# Editing a nanobody against a bacterial HMA domain

The target is a bacterial protein containing a heavy-metal-associated (HMA) domain, a small fold commonly involved in handling metal ions. The binding site spans a helix, a neighboring strand and the residues just beyond it.

Target sequence: MIQFQVEGMSCNHCVGAITRAVQGVDPAARVTADVPAQSVKVDSGADVQALRAAIEEAGYPVKSAA

Starting nanobody: QVQLVESGGGVVQPGRSLRLSCAASGSIGIVDIVGWYRQAPGKQRELVASIEIFRGRINYADSVKGRFTISRDNSKNTMYLQMNSLKPEDTAVYYCYALILDFLSPSIIEGHSYWGQGTQVTVSS

Modelled complex:
């Protein structure tokens, strides 16, 4: 389970774009987002930096990953 | 759970048309993205067409622009791909795709991607 703090997640449909990007790296990943908190939880065994890169490529800068 | 079922595939001659359908059933949340992907033998699955429903944005692969049209009927939870002027290089298994948003609470959203089983399209003389 990895929690990303992101920027620019201003609407619920941002979660769709992020989910598609993450599942491009790991098709089995589960993605849960808290839009007001600007946080994205990813349940995946994939490399954290690959997931971060996918989220950033989708247009959502990553402030931190834990 | 969402189930996607494709239909309309088959064997056709070059220059002919096919219309693929994808029916969605089950506990459907908010549909955010729908689309079609295809995979030819020995190749990776590639995007053919998609609709980003909220933004109204429609994307097509360059190889199908002007020939294929994606559309949907919200009242029937059904998506279509009209394939005109088919070429041998369009031969592939076509998969429908849907991204569903599930609201666990007013502020907590889970995204789910679903794929159909695939339908074969073969274009040959």
């Amino acid at each position: 389970m990895i929690q990303f703090q992101v920027e620019g997640m201003s609407c619920n449909h941002c979660v769709g774009a992020i989910t598609r990007a993450v599942q491009g790296v790991d098709p089995a990943a589960r993605v849960t987002a808290d839009v007001p908190a600007q946080s994205v939880k990813v349940d995946s065994g994939a490399d954290v930096q690959a997931l971060r890169a996918a989220i950033e490529e989708a247009g959502y800068p990553v402030k931190s990953a834990a | 759970q969402v189930q996607l079922v494709e239909s309309g595939g088959g064997v056709v001659q070059p220059g002919r048309s096919l219309r693929l359908s994808c029916a969605a059933s089950g506990s459907i949340g908010i549909v955010d993205i729908v689309g079609w992907y295809r995979q030819a033998p020995g190749k990776q699955r590639e995007l053919v067409a998609s609709i980003e429903i909220f933004r109204g944005r429609i994307n097509y692969a360059d190889s199908v622009k002007g020939r294929f049209t994606i559309s949907r009927d919200n009242s029937k939870n059904t998506m279509y791909l009209q394939m005109n002027s088919l070429k041998p290089e369009d031969t592939a298994v076509y998969y429908c795709y849907a991204l569903i948003l599930d609201f666990l609470s007013p502020s907590i959203i889970e995204g789910h991607s679903y794929w159909g089983q695939g339908t074969q399209v073969t274009v040959s003389s």

Residues are numbered sequentially along each chain, without an antibody scheme. The binder's CDR1, CDR2 and part of CDR3 face the target helix from Asn12 to Gln23, while more of CDR3 runs along the target's Arg30 to Pro36.

All structures here are modeled, so every binding effect is a prediction rather than a measurement. Each design edits the best sequence so far, called the reference.

1. Variant Y97L/F103Y/I109Q is predicted to be strongly affinity-lowering. In the reference, these CDR3 residues touch the target's Arg20, Asn12 and Val15, with binder Ile109 also pairing its backbone with target Ala33. Glutamine may be too polar beside Val15, but the model cannot place this variant reliably, so the cause stays open.

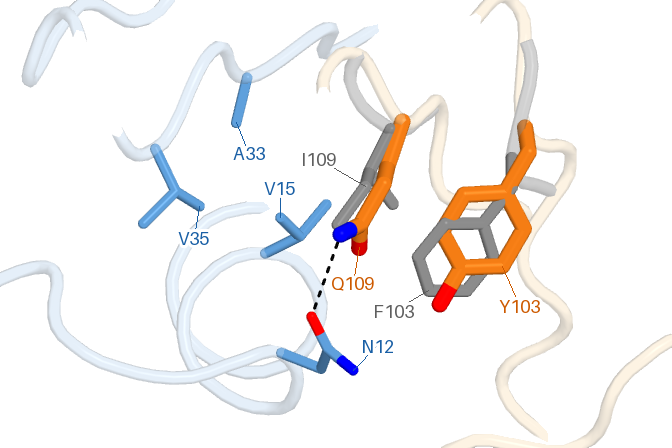
I109Q and F103Y near the target's Asn12 and Val15, with old side chains in gray, new ones in orange and target residues in blue. These views use one predicted model apiece and draw its polar contacts as dashes; the discussion ignores those that don't recur across predictions.

2. Within the binder, F54M/S107T/I109V decreases predicted affinity. Binder Met54 loses phenylalanine's contact with target His13, although other CDR2 residues pick it up. The shorter Val109 still reaches target Val15 but no longer Asn12, while binder Thr107 preserves serine's contacts. Reduced packing at 54 and 109 is a plausible cost.

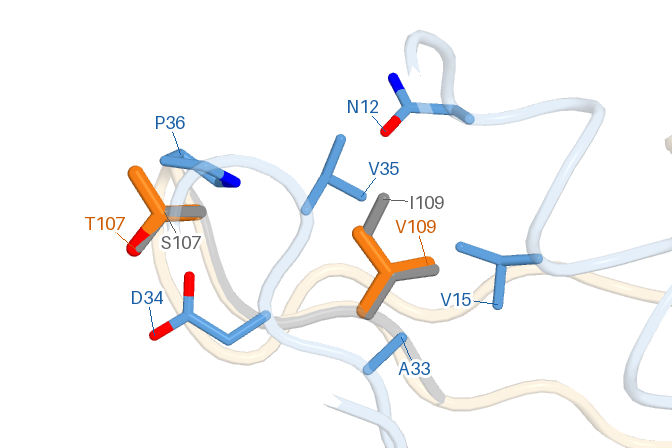
I109V and S107T with the target's Asn12, Val15, Val35 and Pro36.

3. If F103N/S107R/E110I were made, binding would probably be compromised. Binder Arg107 trades a backbone hydrogen bond to target Val35 for a salt bridge to Asp34. However, binder Asn103 lets go of target Asn12, and Ile110 touches target Thr32 instead of pairing with Arg30. These losses may outweigh the new charge pair.

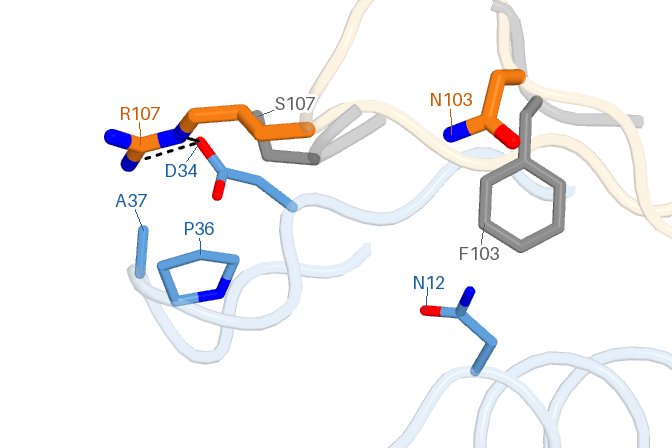
S107R and F103N with the target's Asn12, Asp34 and Pro36.

4. The sequence containing L101I/I108V/G111L is expected to bind much more loosely. The original CDR3 residues lie against the target's His13 and Val15, Asp34, and Val31, respectively. Leucine could crowd the spot where binder Gly111 pairs backbones with the target strand, though no trustworthy pose emerges to check this.

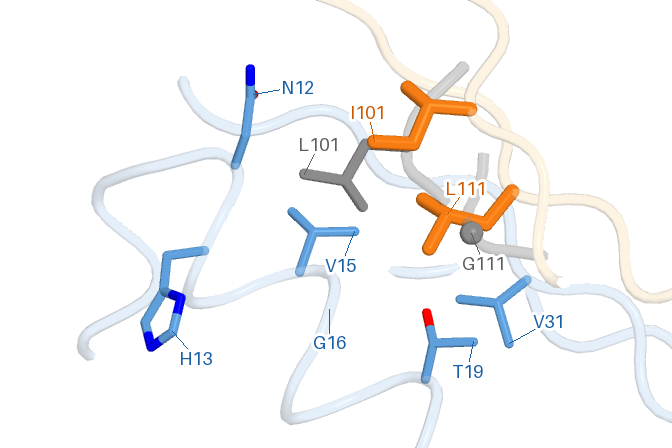
G111L and L101I near the target's His13, Val15, Thr19 and Val31.

5. For F54L/Y97V/S107N, the predicted effect on binding is unfavorable. Replacing two binder rings with smaller aliphatic side chains removes their contacts with the target's His13 and Arg20. Binder Asn107 stays against target Pro36 but drops the backbone bond to Val35. All three positions give something up.

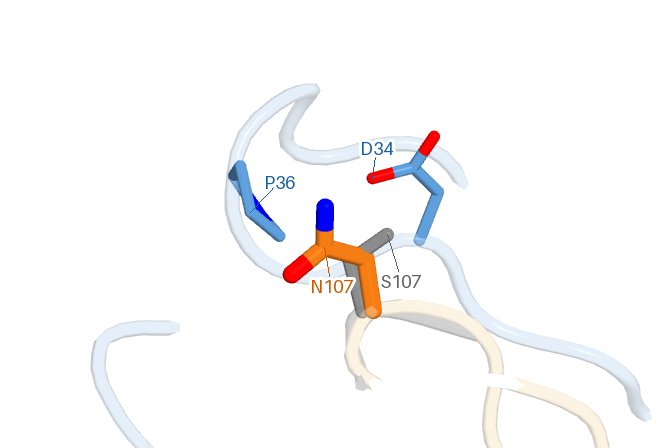
S107N beside the target's Asp34 and Pro36.

6. For the D32Y/I33D variant, we'd expect binding to be stronger than the reference's. In CDR1, Asp32 touched only target His13, whereas Tyr32 hydrogen-bonds to that residue's backbone and spreads across Gly16 and Arg20 too. Binder Asp33 turns a nonpolar contact with target Arg20 into a salt bridge. Broader coverage and complementary charge probably both help, and this becomes the reference.

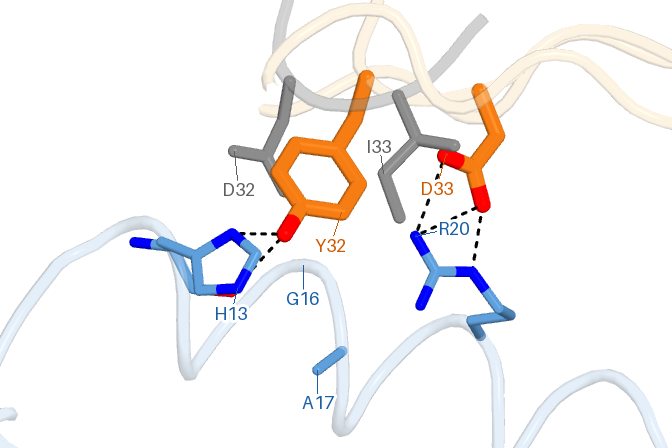
D32Y and I33D with the target's His13, Gly16 and Arg20.

7. Variant G111A/H112Y/S113T is modeled as sharply affinity-lowering. Binder Ala111 keeps its backbone bond to target Val31 and adds contact with Thr19, while Thr113 retains the hydrogen bond to target Gln23. Binder residues 110 and 112 both stop packing against target Arg30. The added methyl groups might displace this stretch, but the contacts hardly explain so large a drop.

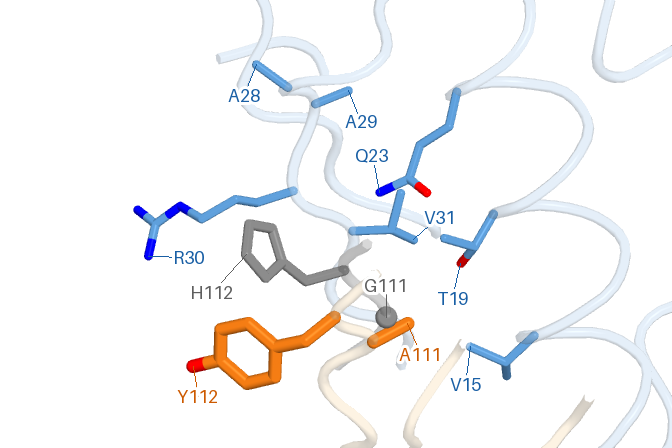
G111A and H112Y with the target's Thr19, Arg30 and Val31.

8. Within the binder, Y32W/S113P greatly decreases predicted affinity. Binder Trp32 still covers the target's His13 and Gly16 but loses both tyrosine's hydrogen bond and its reach to Arg20. Binder Pro113 touches target Ala28 and gives up the bond to Gln23. Each edit removes a hydroxyl group that seems useful.

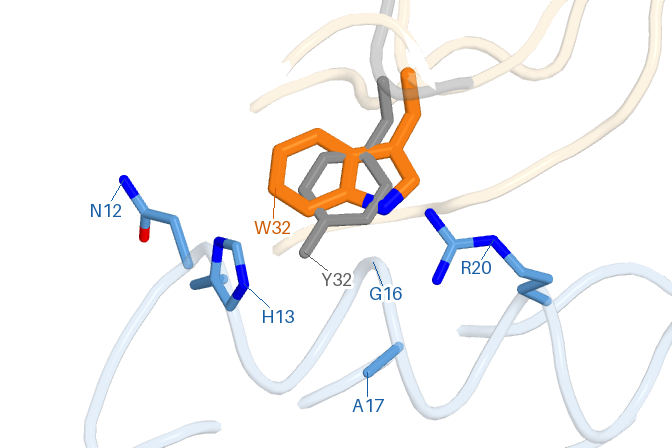
Y32W with the target's His13, Gly16 and Arg20.

9. If E52R/L101N/I109V were made, binding would probably be severely compromised. Binder Glu52 sits against target Arg20, so arginine would bring like charges together. The other edits shrink the greasy cover over target Val15. Both explanations are tentative, since the variant has no dependable modeled placement.

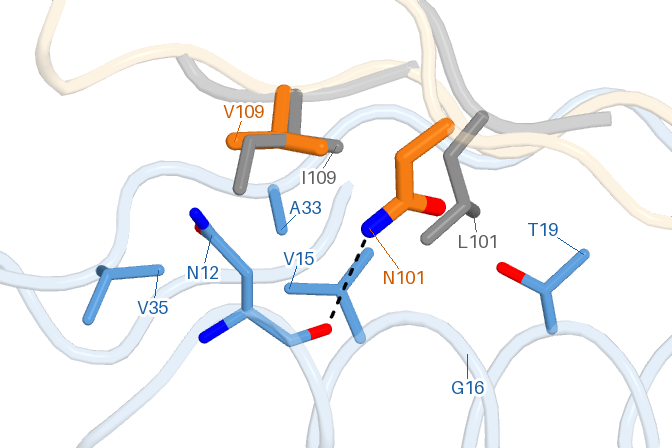
I109V and L101N near the target's Asn12, Val15 and Gly16.

10. The sequence containing F54Y/S107R/H112Y is predicted to bind more tightly. Binder Tyr54 keeps a ring on target His13, and Tyr112 takes over histidine's contact with target Arg30. Binder Arg107 again exchanges the backbone bond for a salt bridge to target Asp34, the likeliest source of the gain. All three carry forward, although S107R and H112Y each fared poorly in different company.

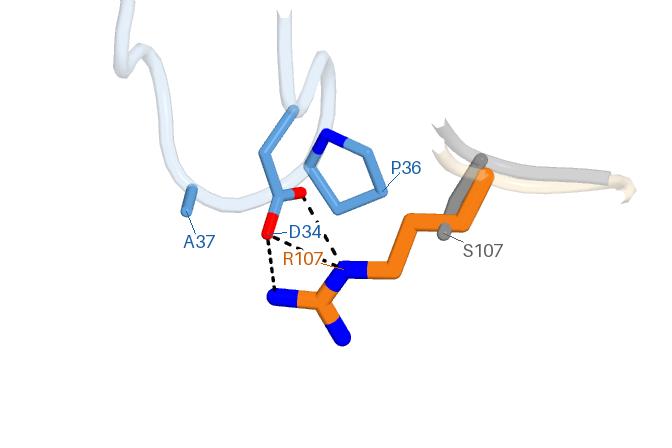
S107R with the target's Asp34, Pro36 and Ala37.

11. For E52Q/D102H/F103Y, the predicted effect on binding is favorable. Binder Gln52 stays against target Arg20, and position 102 has no persistent contact before or after. Binder Tyr103 hydrogen-bonds to target Asn12, where phenylalanine only packed. That polar pairing may help offset binder Trp115 losing its hold on target Pro27. This is the new reference.

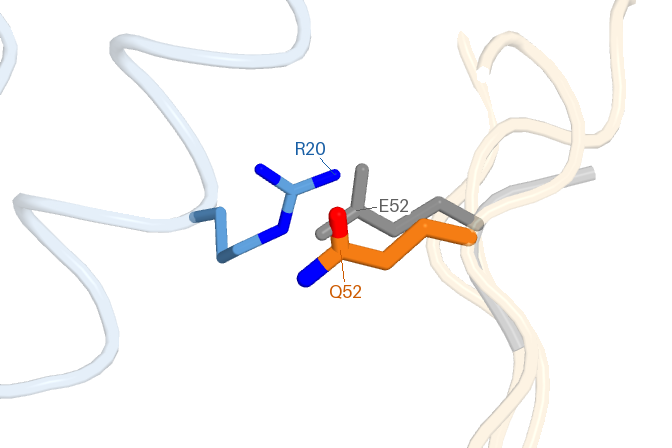
E52Q beside the target's Arg20.

12. For the L99P/L104V variant, we'd expect binding to be far weaker than the reference's. Binder Leu99 rests on the target's Thr19 and Arg20, while Leu104 only grazes target Thr32. Proline could remove that helix packing and distort CDR3, but the predicted complex is too uncertain to say.

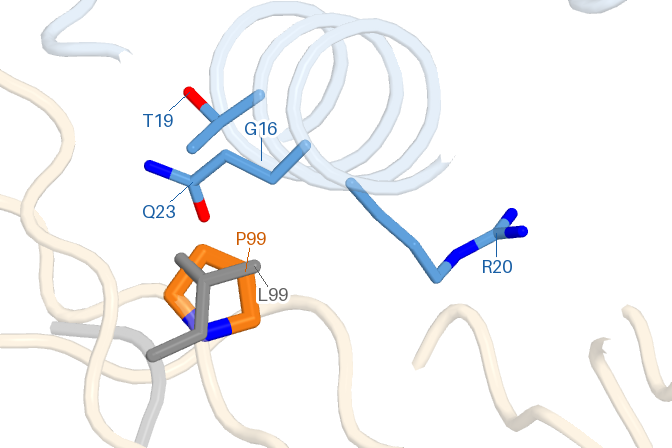
L99P near the target's Gly16, Thr19 and Arg20.

13. Variant D33Y/E110Y/Y112W is predicted to be strongly affinity-lowering. Two salt bridges disappear: binder Tyr33 merely leans on target Arg20, and Tyr110 leaves target Arg30 to brush Val31 and Thr32. Binder Trp112 keeps contact with target Arg30 but loses Ala29. Rings appear to be poor substitutes for the two acids.

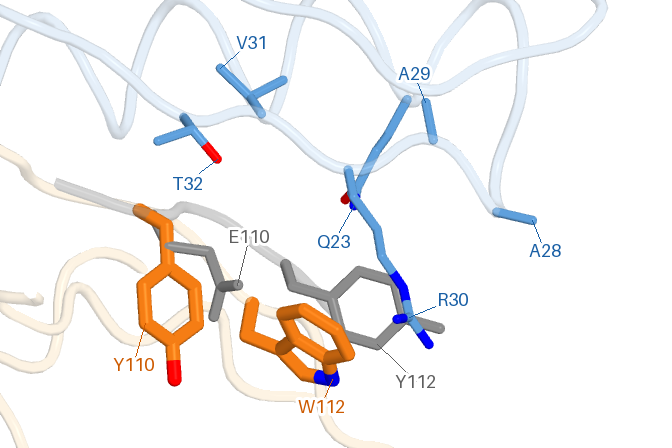
Y112W and E110Y with the target's Ala29, Arg30, Val31 and Thr32.

14. Within the binder, Y32L/I109L markedly decreases predicted affinity. Binder Leu109 reproduces isoleucine's contacts, whereas Leu32 touches only target Gly16, abandoning His13 and Arg20. This points toward the missing tyrosine, though the changed shape at 109 may also matter.

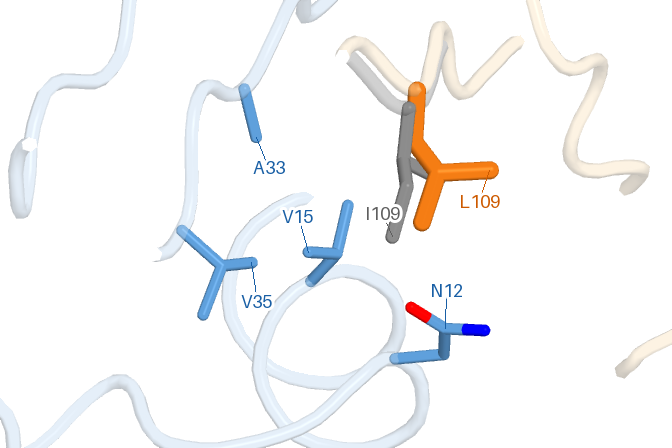
I109L with the target's Asn12, Val15 and Ala33.

15. If Y32G/L99V/R107D were made, binding would probably be badly compromised. Binder Gly32 has no side chain to cover the helix, while Val99 retains leucine's contacts and adds target Gly16. Binder Asp107 recovers the backbone bond to target Val35 but replaces the salt bridge with a negative charge near Asp34. Positions 32 and 107 are the likely culprits.

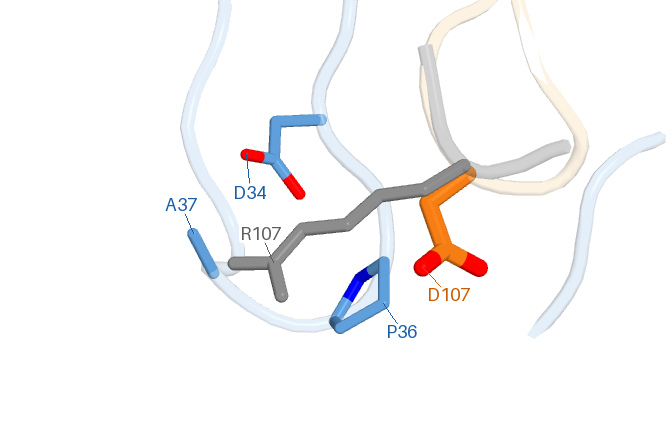
R107D with the target's Asp34 and Pro36.

16. The sequence containing D33Y/Y54F is expected to bind more loosely. Binder Phe54 still meets target His13, but Tyr33 forfeits the salt bridge to target Arg20. As in design 13, binder Tyr32 shifts its hydrogen bond from the target's His13 to Ala17, and binder Gln52 leaves Arg20. The repetition suggests that Asp33 helps organize this patch.

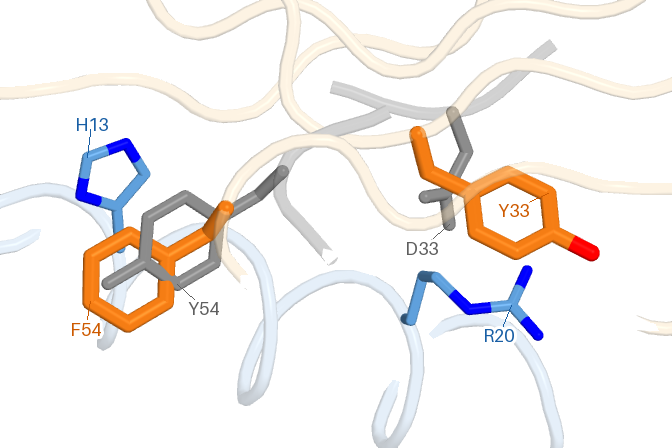
D33Y and Y54F with the target's His13 and Arg20.

The best sequence overall is design 11, which carries D32Y/I33D/E52Q/F54Y/D102H/F103Y/S107R/H112Y. It has a confidently modeled interface and is predicted to bind far better than the starting nanobody.

Final nanobody: QVQLVESGGGVVQPGRSLRLSCAASGSIGIVYDVGWYRQAPGKQRELVASIQIYRGRINYADSVKGRFTISRDNSKNTMYLQMNSLKPEDTAVYYCYALILHYLSPRIIEGYSYWGQGTQVTVSS

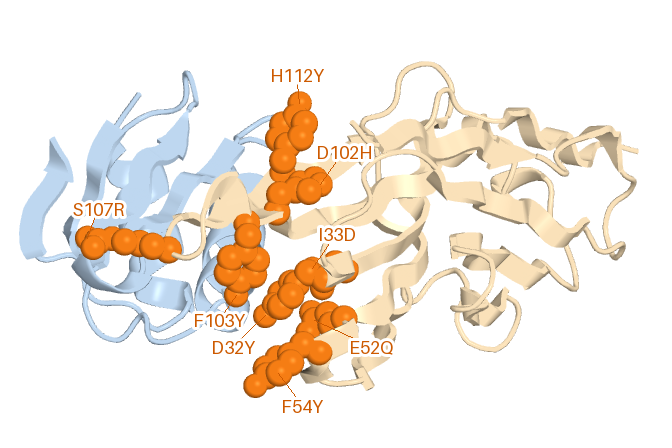
The final complex, with the target in pale blue, the binder in pale orange and side chains that differ from the start as orange spheres.

Because edits came in groups, each position's contribution is an inference. The predictions favor complementary charges: binder Asp33 against target Arg20, Glu110 against target Arg30, and Arg107 against target Asp34. Along the helix, they favor tyrosine at binder position 32 to span the target's His13 to Arg20, a ring at 54 for target His13, and tyrosine at 103 for target Asn12. Binder Leu99, Leu101 and Ile109 supply nonpolar cover around the target's Val15 and Thr19.

Along the strand, the favored binder keeps backbone pairing through Ile109 and a compact Gly111, with Tyr112 against target Arg30 and Ser113 bonded to target Gln23. The models argue against removing the salt bridges, facing like charges, replacing binder Tyr32, enlarging Gly111, or putting proline or polar residues in place of the nonpolar CDR3 contacts.